User: What is the target, and where is the site?

Model: It is a protein adenylyltransferase, possibly just one domain. The site spans helices, strands and loops, mixing hydrophobic and charged side chains.

User: The target sequence is: MKTLNKMKAQLEMLKPLLKEKFEVETIGVFGSYSRGEQTKKSDVDVLVVFSEDAHVGFFKFLELEEFLSQKIGVKVDLVTKDALKPMLKERILKEIVYA

The starting nanobody, numbered sequentially, is: QVQLVESGGGLVQAGGSLRLSCTASGYDIDGLVFAWYRQAPGKERELVAAIIDEDTTEYADSVKGRFTISRDNTKNTVSLQMDSLKPEDTAVYYCNADEDIFDRYGGEDFWGQGTQVTVSS

The two are predicted to dock like this:
């Protein structure tokens, strides 16, 4: 079973490519993996913030999600910060672990 | 729970055409985002085409101009028309449906079992 520390290290290694190819400025893990409650079947929740002038459309977003899933070897549920519902945002930002 | 069933795969000669269909059941599929992915032996799975609604579609560069994704909400069906097929298009094709992130708690998407497309030279 993959751990938070291993995922964080993998994301840290990918950050230059993520910024260059996908305009990712910030990336973090939240949900069960950040709380240590994951199972072998758990998806990993990943939050991204794109660069201020980013033009990341729908298709590129899906490509990024698939790319991350393949690189870290666990299915990634990718979420943007702007897509978080206000009532969940504070809880998620409290538990998120940034790479 | 959404269940996806793909059909329409098969063997076809280069230059030929196939039409893949993906029929969803179990829920009203309005608001779901659909995509077709493919995976050739020994290669990573790749996104081929995606559709939000009838007017919002996107394609991988390798298939642009040859493939057309469409949806029919009255039949809960998403289709991929594949024209001018090449041997490089040989792969298992998967239908994927994803919930709107504003209506989603727990974040799930749904996958079909896949349908084989083989393009002979």
């Amino acid at each position: 079973m993959k751990t938070l520390n291993k995922m964080k290290a993998q994301l840290e290694m990918l950050k230059p490519l993520l910024k260059e190819k996908f305009e990712v400025e910030t990336i973090g893990v939240f949900g069960s993996y950040s709380r240590g409650e994951q199972t072998k079947k758990s998806d990993v929740d990943v939050l991204v913030v794109f660069s201020e002038d980013a033009h990341v459309g729908f298709f590129k977003f899906l490509e990024l999600e698939e790319f991350l899933s393949q690189k870290i070897g666990v299915k990634v549920d990718l979420v943007t910060k702007d897509a978080l519902k206000p009532m969940l945002k504070e809880r998620i930002l409290k538990e998120i672990v940034y790479a | 729970q959404v269940q996806l069933v793909e059909s329409g795969g098969g063997l076809v000669q280069a230059g030929g055409s196939l039409r893949l269909s993906c029929t969803a059941s179990g829920y009203d599929i309005d608001g779901l985002v659909f995509a077709w992915y493919r995976q050739a032996p020994g290669k990573e799975r790749e996104l081929v085409a995606a559709i939000i609604d009838e007017d919002t579609t996107e394609y991988a560069d390798s298939v642009k101009g040859r493939f057309t994704i469409s949806r029919d909400n009255t039949k809960n069906t998403v289709s991929l028309q594949m024209d001018s097929l090449k041997p490089e298009d040989t792969a298992v094709y998967y239908c994927n449906a994803d919930e709107d992130i504003f209506d989603r708690y727990g974040g799930e998407d749904f996958w079909g079992q896949g349908t084989q497309v083989t393009v002979s030279s």

Model: All structures and binding effects here are predictions, not measurements. Each mutant substitutes binder residues in the baseline, the best design so far.

User: How would binding shift with alanine 50 to isoleucine, tyrosine 59 to valine and arginine 104 to valine?

Model: The start has no reliable pose, so their contacts are unknown. Binding would likely weaken. The mutant's placement is equally uncertain, leaving no structural explanation.

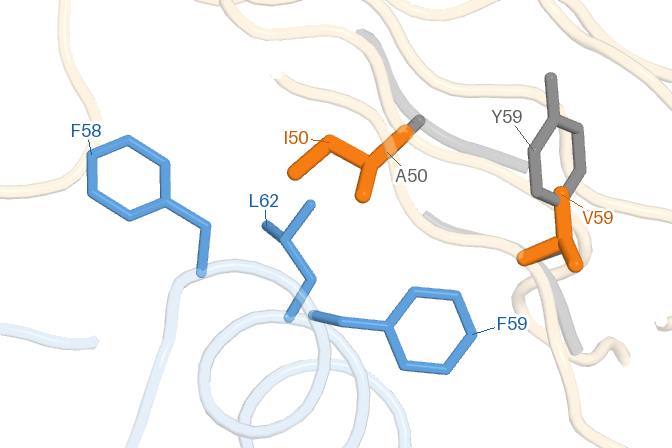
Isoleucine 50 and valine 59 with target Phe58, Phe59 and Leu62 (old side chains gray, new orange, target blue). Only one of the repeated predictions is pictured each time, with dashes for its possible hydrogen bonds; the description keeps to bonds found in a majority of the models.

User: Is aspartate 98 to lysine, in CDR3, a help or a hindrance?

Model: Asp98's contacts are also unknown. The prediction is a large help, making this the baseline. Lys98 lies against target Leu62 and forms a salt bridge with Glu65, which an aspartate would probably repel.

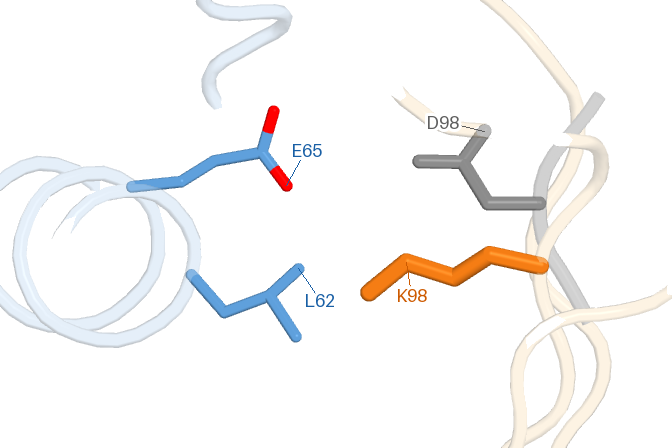
Aspartate 98 to lysine, with target Leu62 and Glu65.

User: Do isoleucine 52 to asparagine and threonine 57 to alanine, in CDR2, make a stronger or weaker binder?

Model: Ile52 rests on target Phe58, which Thr57 grazes. A stronger one is predicted, and both carry forward. Asn52 keeps that contact, Ala57 has none, and binder Val33 joins in. Binder Asp109 moves away from target Glu65, perhaps easing repulsion, but neither substitution can be credited alone.

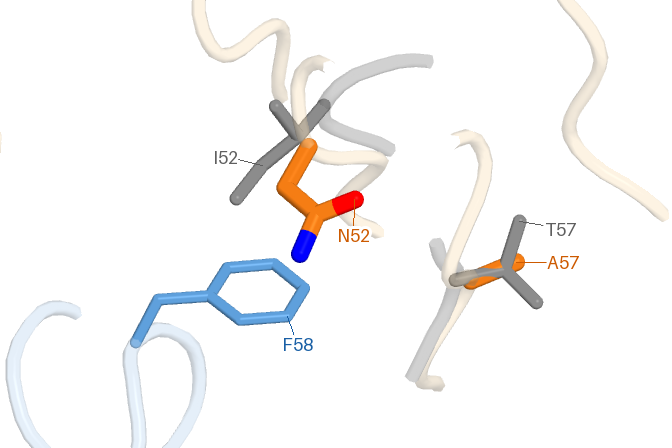
Asparagine 52 and alanine 57, with target Phe58.

User: Classify the effect of glutamate 58 to glycine with isoleucine 101 to arginine.

Model: Binder Glu58 contacts target Phe58 and Phe59; Ile101 contacts target Phe58 and Leu62. Predicted binding is essentially unchanged. Gly58 only brushes the rings, while Arg101 pairs with target Asp77 near the like-charged Lys75. Gains and losses may cancel.

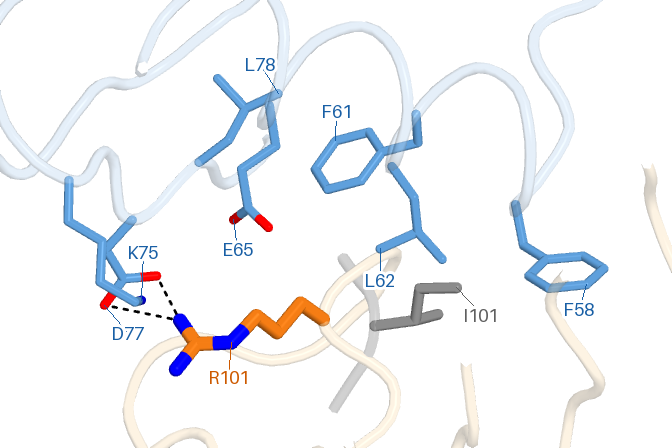
Isoleucine 101 to arginine, with target Phe58, Lys75 and Asp77.

User: Does binding drop with phenylalanine 102 to tyrosine?

Model: Phe102 sits against target Gly57, Phe58 and Phe61, with a backbone hydrogen bond to Thr80. No, predicted binding holds steady. Tyr102 retains both aromatic neighbours and hydrogen-bonds to the target's Phe58 backbone instead, apparently an even trade.

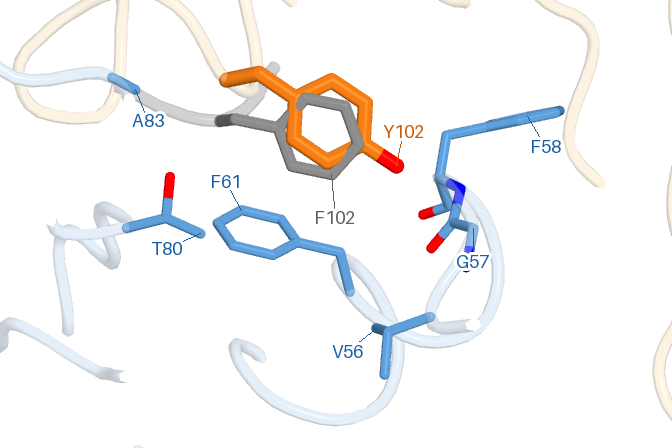
Phenylalanine 102 to tyrosine, with target Phe58, Phe61 and Thr80.

User: Are alanine 50 to valine, arginine 104 to lysine and glycine 106 to methionine together affinity-enhancing, reducing or neutral?

Model: Ala50 touches target Phe58 and Phe59, Arg104 pairs with Glu65, and Gly106 has no lasting contact. Affinity-reducing, by prediction. Val50 also reaches target Leu62, Lys104 loses the salt bridge, and Met106 finds no partner. Crowding or the lost bridge could be responsible.

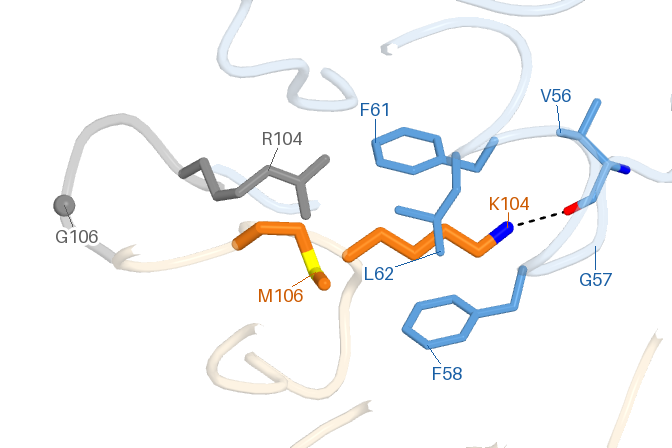
Lysine 104 and methionine 106, with target Phe58 and Phe61, the old binder overlaid on the new pose.

User: What would asparagine 52 to tyrosine and phenylalanine 102 to asparagine do?

Model: Both currently touch target Phe58, and Phe102 also touches Phe61. Binding would likely weaken. Tyr52 stays on the ring, but Asn102 merely skims target Ala83. Lost aromatic packing may contribute.

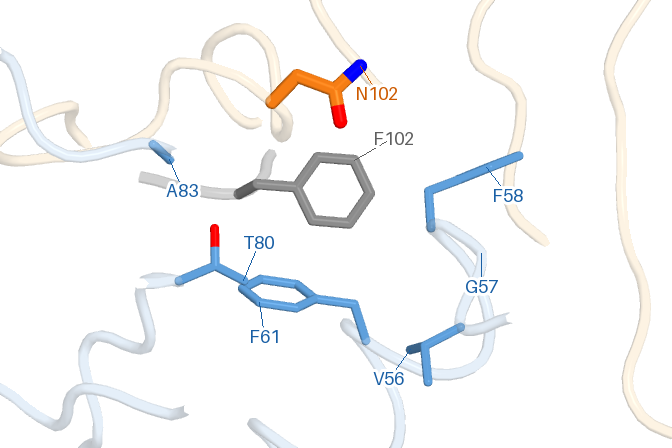
Phenylalanine 102 to asparagine, with target Phe58, Phe61 and Ala83.

User: Your verdict on isoleucine 101 to valine with phenylalanine 102 to tryptophan?

Model: The originals cover target Gly57, Phe58, Phe61 and Leu62. Neither help nor hindrance is predicted. Val101 adds target Phe61 and Trp102 preserves its predecessor's contacts, so similar chemistry seems to serve equally well.

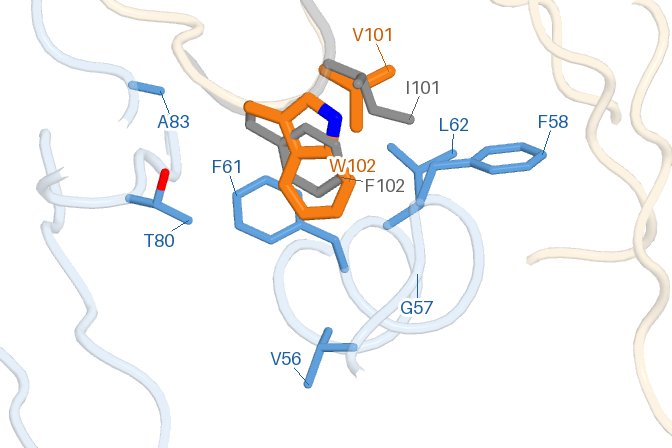
Valine 101 and tryptophan 102, with target Phe58, Phe61 and Leu62.

User: Is the alanine 50 to threonine mutant stronger or weaker?

Model: Ala50's methyl meets target Phe58 and Phe59. A weaker binder is expected. Thr50 keeps only the latter, and binder Thr56 and Glu58 also lose target Phe58. A branched side chain probably disturbs this close fit.

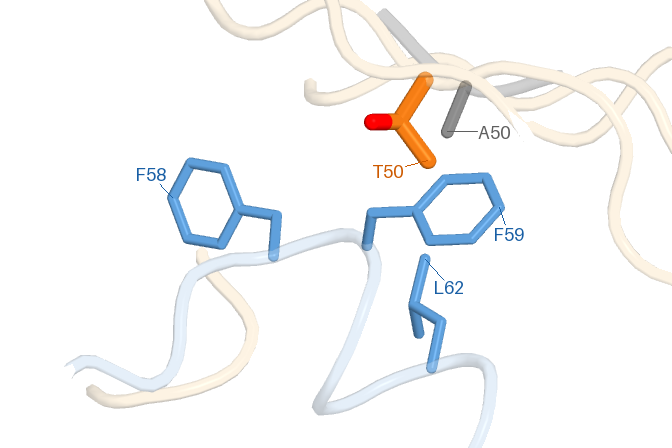
Alanine 50 to threonine, with target Phe58, Phe59 and Leu62.

User: Classify isoleucine 51 to threonine, asparagine 52 to tryptophan and arginine 104 to tryptophan.

Model: Ile51 grazes target Phe58, Asn52 rests on it, and Arg104 pairs with Glu65. Predicted binding is greatly decreased. Thr51 loses contact, Trp52 stays on target Phe58, and Trp104 reaches Phe30, Asp45 and Val79. Binder Thr56 and Glu58 lose that central ring, suggesting the added bulk displaces CDR2.

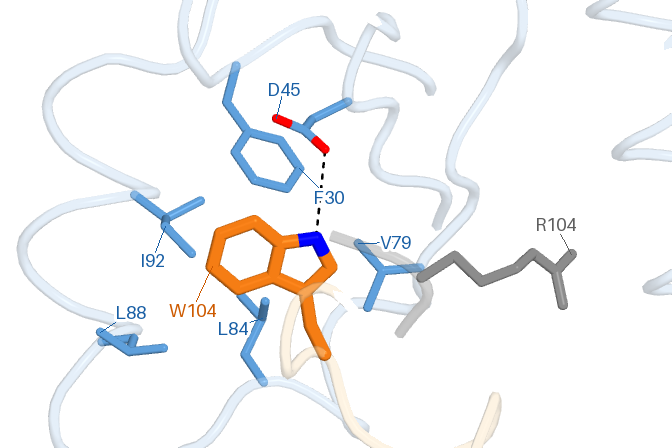
Arginine 104 to tryptophan, with target Phe30, Asp45 and Val79, the old binder overlaid on the new pose.

User: Does binding drop with leucine 32 to phenylalanine, isoleucine 101 to serine and phenylalanine 102 to tyrosine?

Model: Leu32, in CDR1, has no stable contact; the others cover target Phe58, Phe61 and Leu62. No, computed binding holds. None of the replacements makes lasting contact, so this packing appears dispensable. Binder Lys98 regains its bridge to target Glu65, possibly compensating.

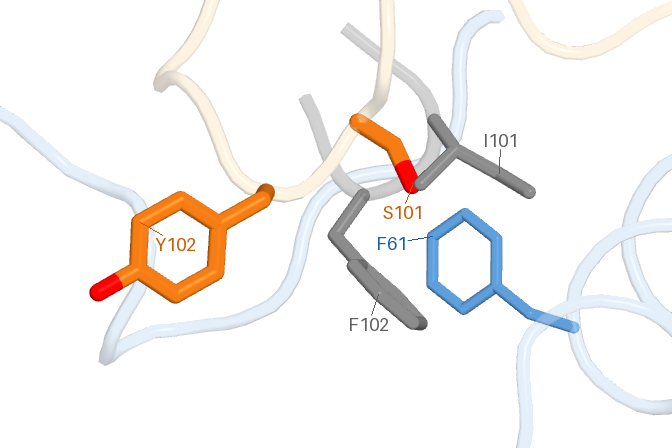
Tyrosine 102 and serine 101, with target Phe61, the old binder overlaid on the new pose.

User: How do arginine 104 to histidine and tyrosine 105 to glutamine affect affinity?

Model: Arg104 pairs with target Glu65; Tyr105 lies against Phe30, Asp45 and Leu88. The prediction is neutral. His104 meets target Asp77 and Gln105 makes a backbone hydrogen bond with Lys85, so neither original seems essential.

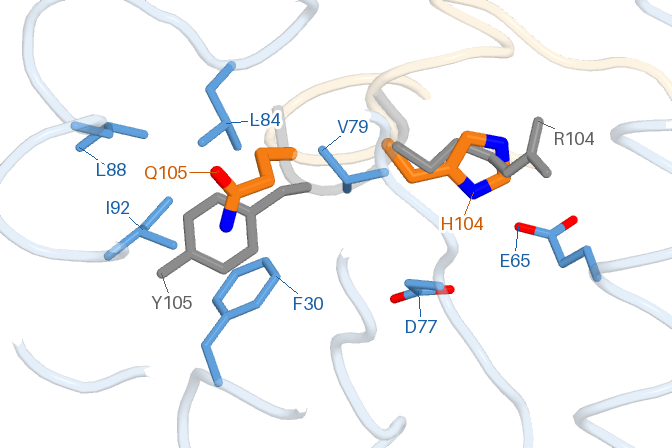
Histidine 104 and glutamine 105, with target Phe30, Glu65 and Asp77.

User: How would binding shift with alanine 50 to leucine?

Model: Ala50 abuts target Phe58 and Phe59. Binding would likely weaken sharply. Leu50 touches both, but binder Val33 loses target Phe58. Although its chemistry suits aromatic rings, leucine is probably too large here.

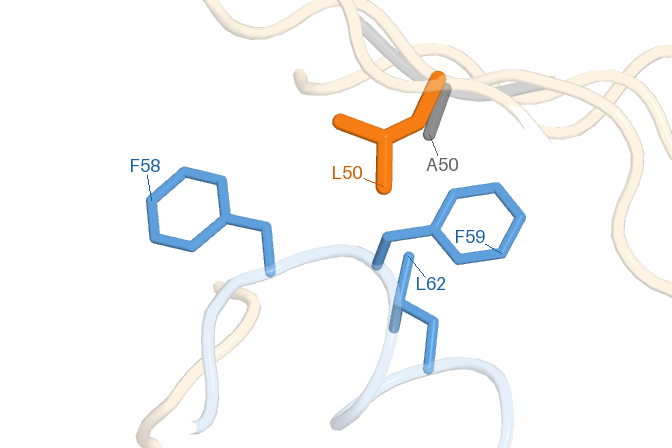
Alanine 50 to leucine, with target Phe58, Phe59 and Leu62.

User: Help or hindrance: asparagine 52 to glutamine, phenylalanine 102 to leucine and aspartate 109 to lysine?

Model: Asn52 and Phe102 contact target Phe58, while Asp109 pairs with Lys75. A predicted hindrance. Gln52 keeps its contact, Leu102 disengages, and Lys109 pairs with target Asp77 instead. The cause cannot be isolated.

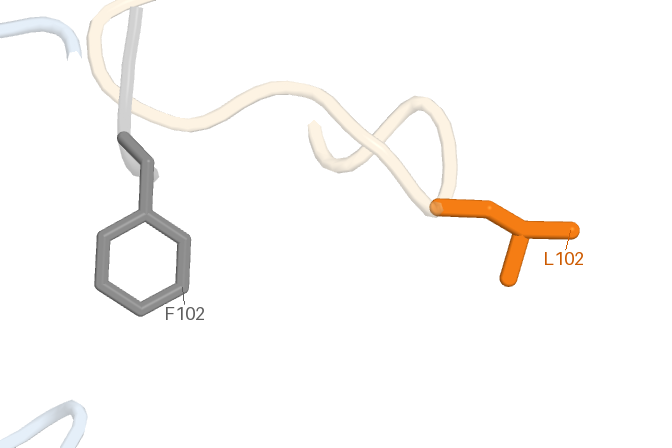
Phenylalanine 102 to leucine, the old binder overlaid on the new pose, with no target residue close enough to draw.

User: Stronger or weaker with tyrosine 59 to phenylalanine and tyrosine 105 to isoleucine?

Model: Binder Tyr59 skims target Phe59; Tyr105 touches Phe30, Asp45 and Leu88. Neither; equivalent binding is predicted. Position 59 remains marginal and Ile105 meets target Phe30 and Val79, suggesting neither hydroxyl matters much.

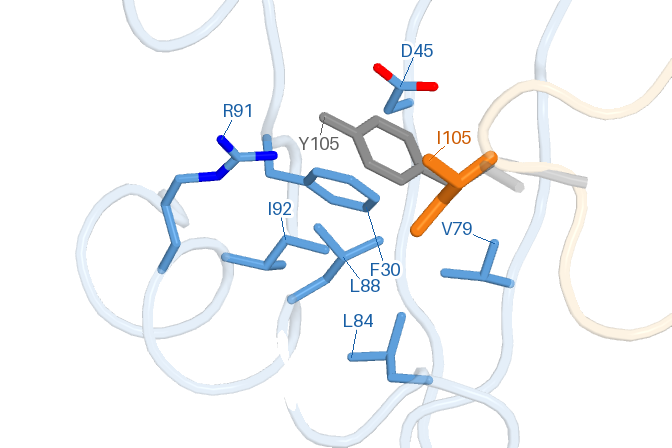
Tyrosine 105 to isoleucine, with target Phe30, Val79 and Leu88.

User: Classify the effect of aspartate 103 to isoleucine.

Model: Asp103 rests on target Ala83. Modelled binding is about unchanged. Ile103 hardly reaches it, while binder Lys98 replaces Arg104 opposite target Glu65. The loop seems to rearrange at little cost.

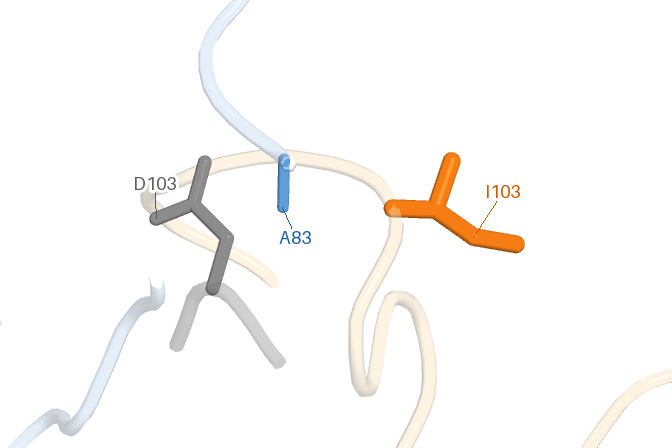
Aspartate 103 to isoleucine, with target Ala83, the old binder overlaid on the new pose.

User: Does binding drop with alanine 50 to isoleucine and glycine 107 to proline?

Model: Ala50 meets target Phe58 and Phe59; Gly107 has no steady partner. Yes, predicted binding drops steeply. Ile50 adds target Leu62, but binder Val33 loses Phe58, as with leucine, again suggesting crowding. Pro107 stays unengaged and may also constrain the loop.

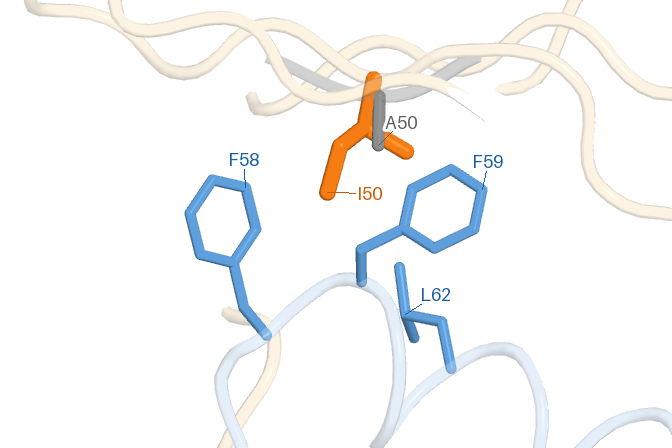
Alanine 50 to isoleucine, with target Phe58, Phe59 and Leu62.

User: How do aspartate 100 to methionine, phenylalanine 102 to tyrosine and arginine 104 to glutamate affect affinity?

Model: Asp100 lacks stable contacts, Phe102 lies on target Phe58 and Phe61, and Arg104 pairs with Glu65. They are predicted to enhance it, and all carry forward. The pose shifts: Met100 covers target Phe61, while Tyr102 settles against Phe30, Asp77, Val79 and Leu84 and hydrogen-bonds to Asp45. Glu104 just brushes target Leu88, and binder Lys98 pairs with Glu65. Tyrosine alone made little difference, so the gain probably needs one or both companions.

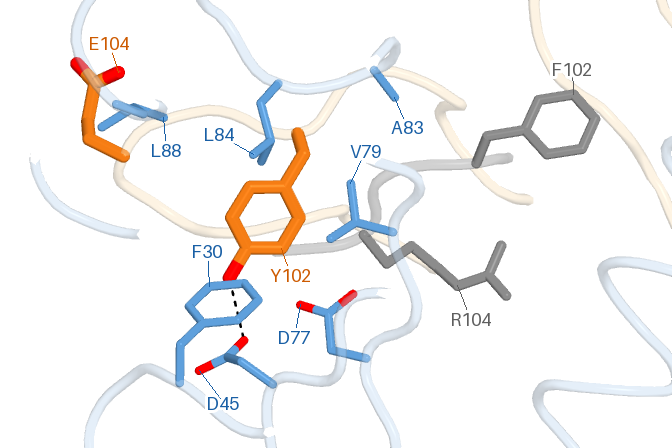
Tyrosine 102 and glutamate 104, with target Phe30, Asp45 and Val79, the old binder overlaid on the new pose.

User: Which design is best overall?

Model: That last mutant, with a confidently modelled interface and far better predicted binding than the start: QVQLVESGGGLVQAGGSLRLSCTASGYDIDGLVFAWYRQAPGKERELVAAINDEDTAEYADSVKGRFTISRDNTKNTVSLQMDSLKPEDTAVYYCNAKEMIYDEYGGEDFWGQGTQVTVSS

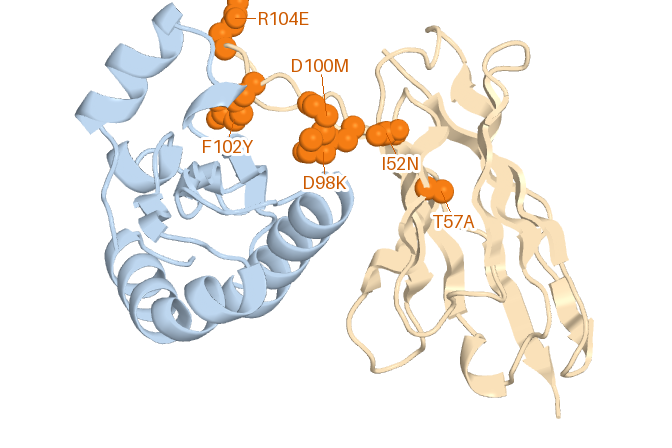
The final complex, target pale blue and binder pale orange, with side chains differing from the start as orange spheres.

User: What does this target want from a binder?

Model: The predictions favor close packing around target Phe58 and Phe59, supplied by binder Val33, Ala50, Asn52, Thr56 and Glu58. In the framework, Leu47 adds hydrophobic contact and Arg45 pairs with target Glu66.

In CDR3, they favor lysine at 98 facing target Glu65, the clearest single gain. The best pose also uses hydrophobic Met100 on target Phe61, aromatic Tyr102 hydrogen-bonded to Asp45, and acidic Asp109 opposite Lys75. Positions 101, 103 and 105 appear tolerant, at least in the earlier pose.

They disfavor aspartate at 98 and enlarging Ala50. Larger residues at 52 and nonaromatic ones at 102 also look risky, though these appear only alongside other substitutions.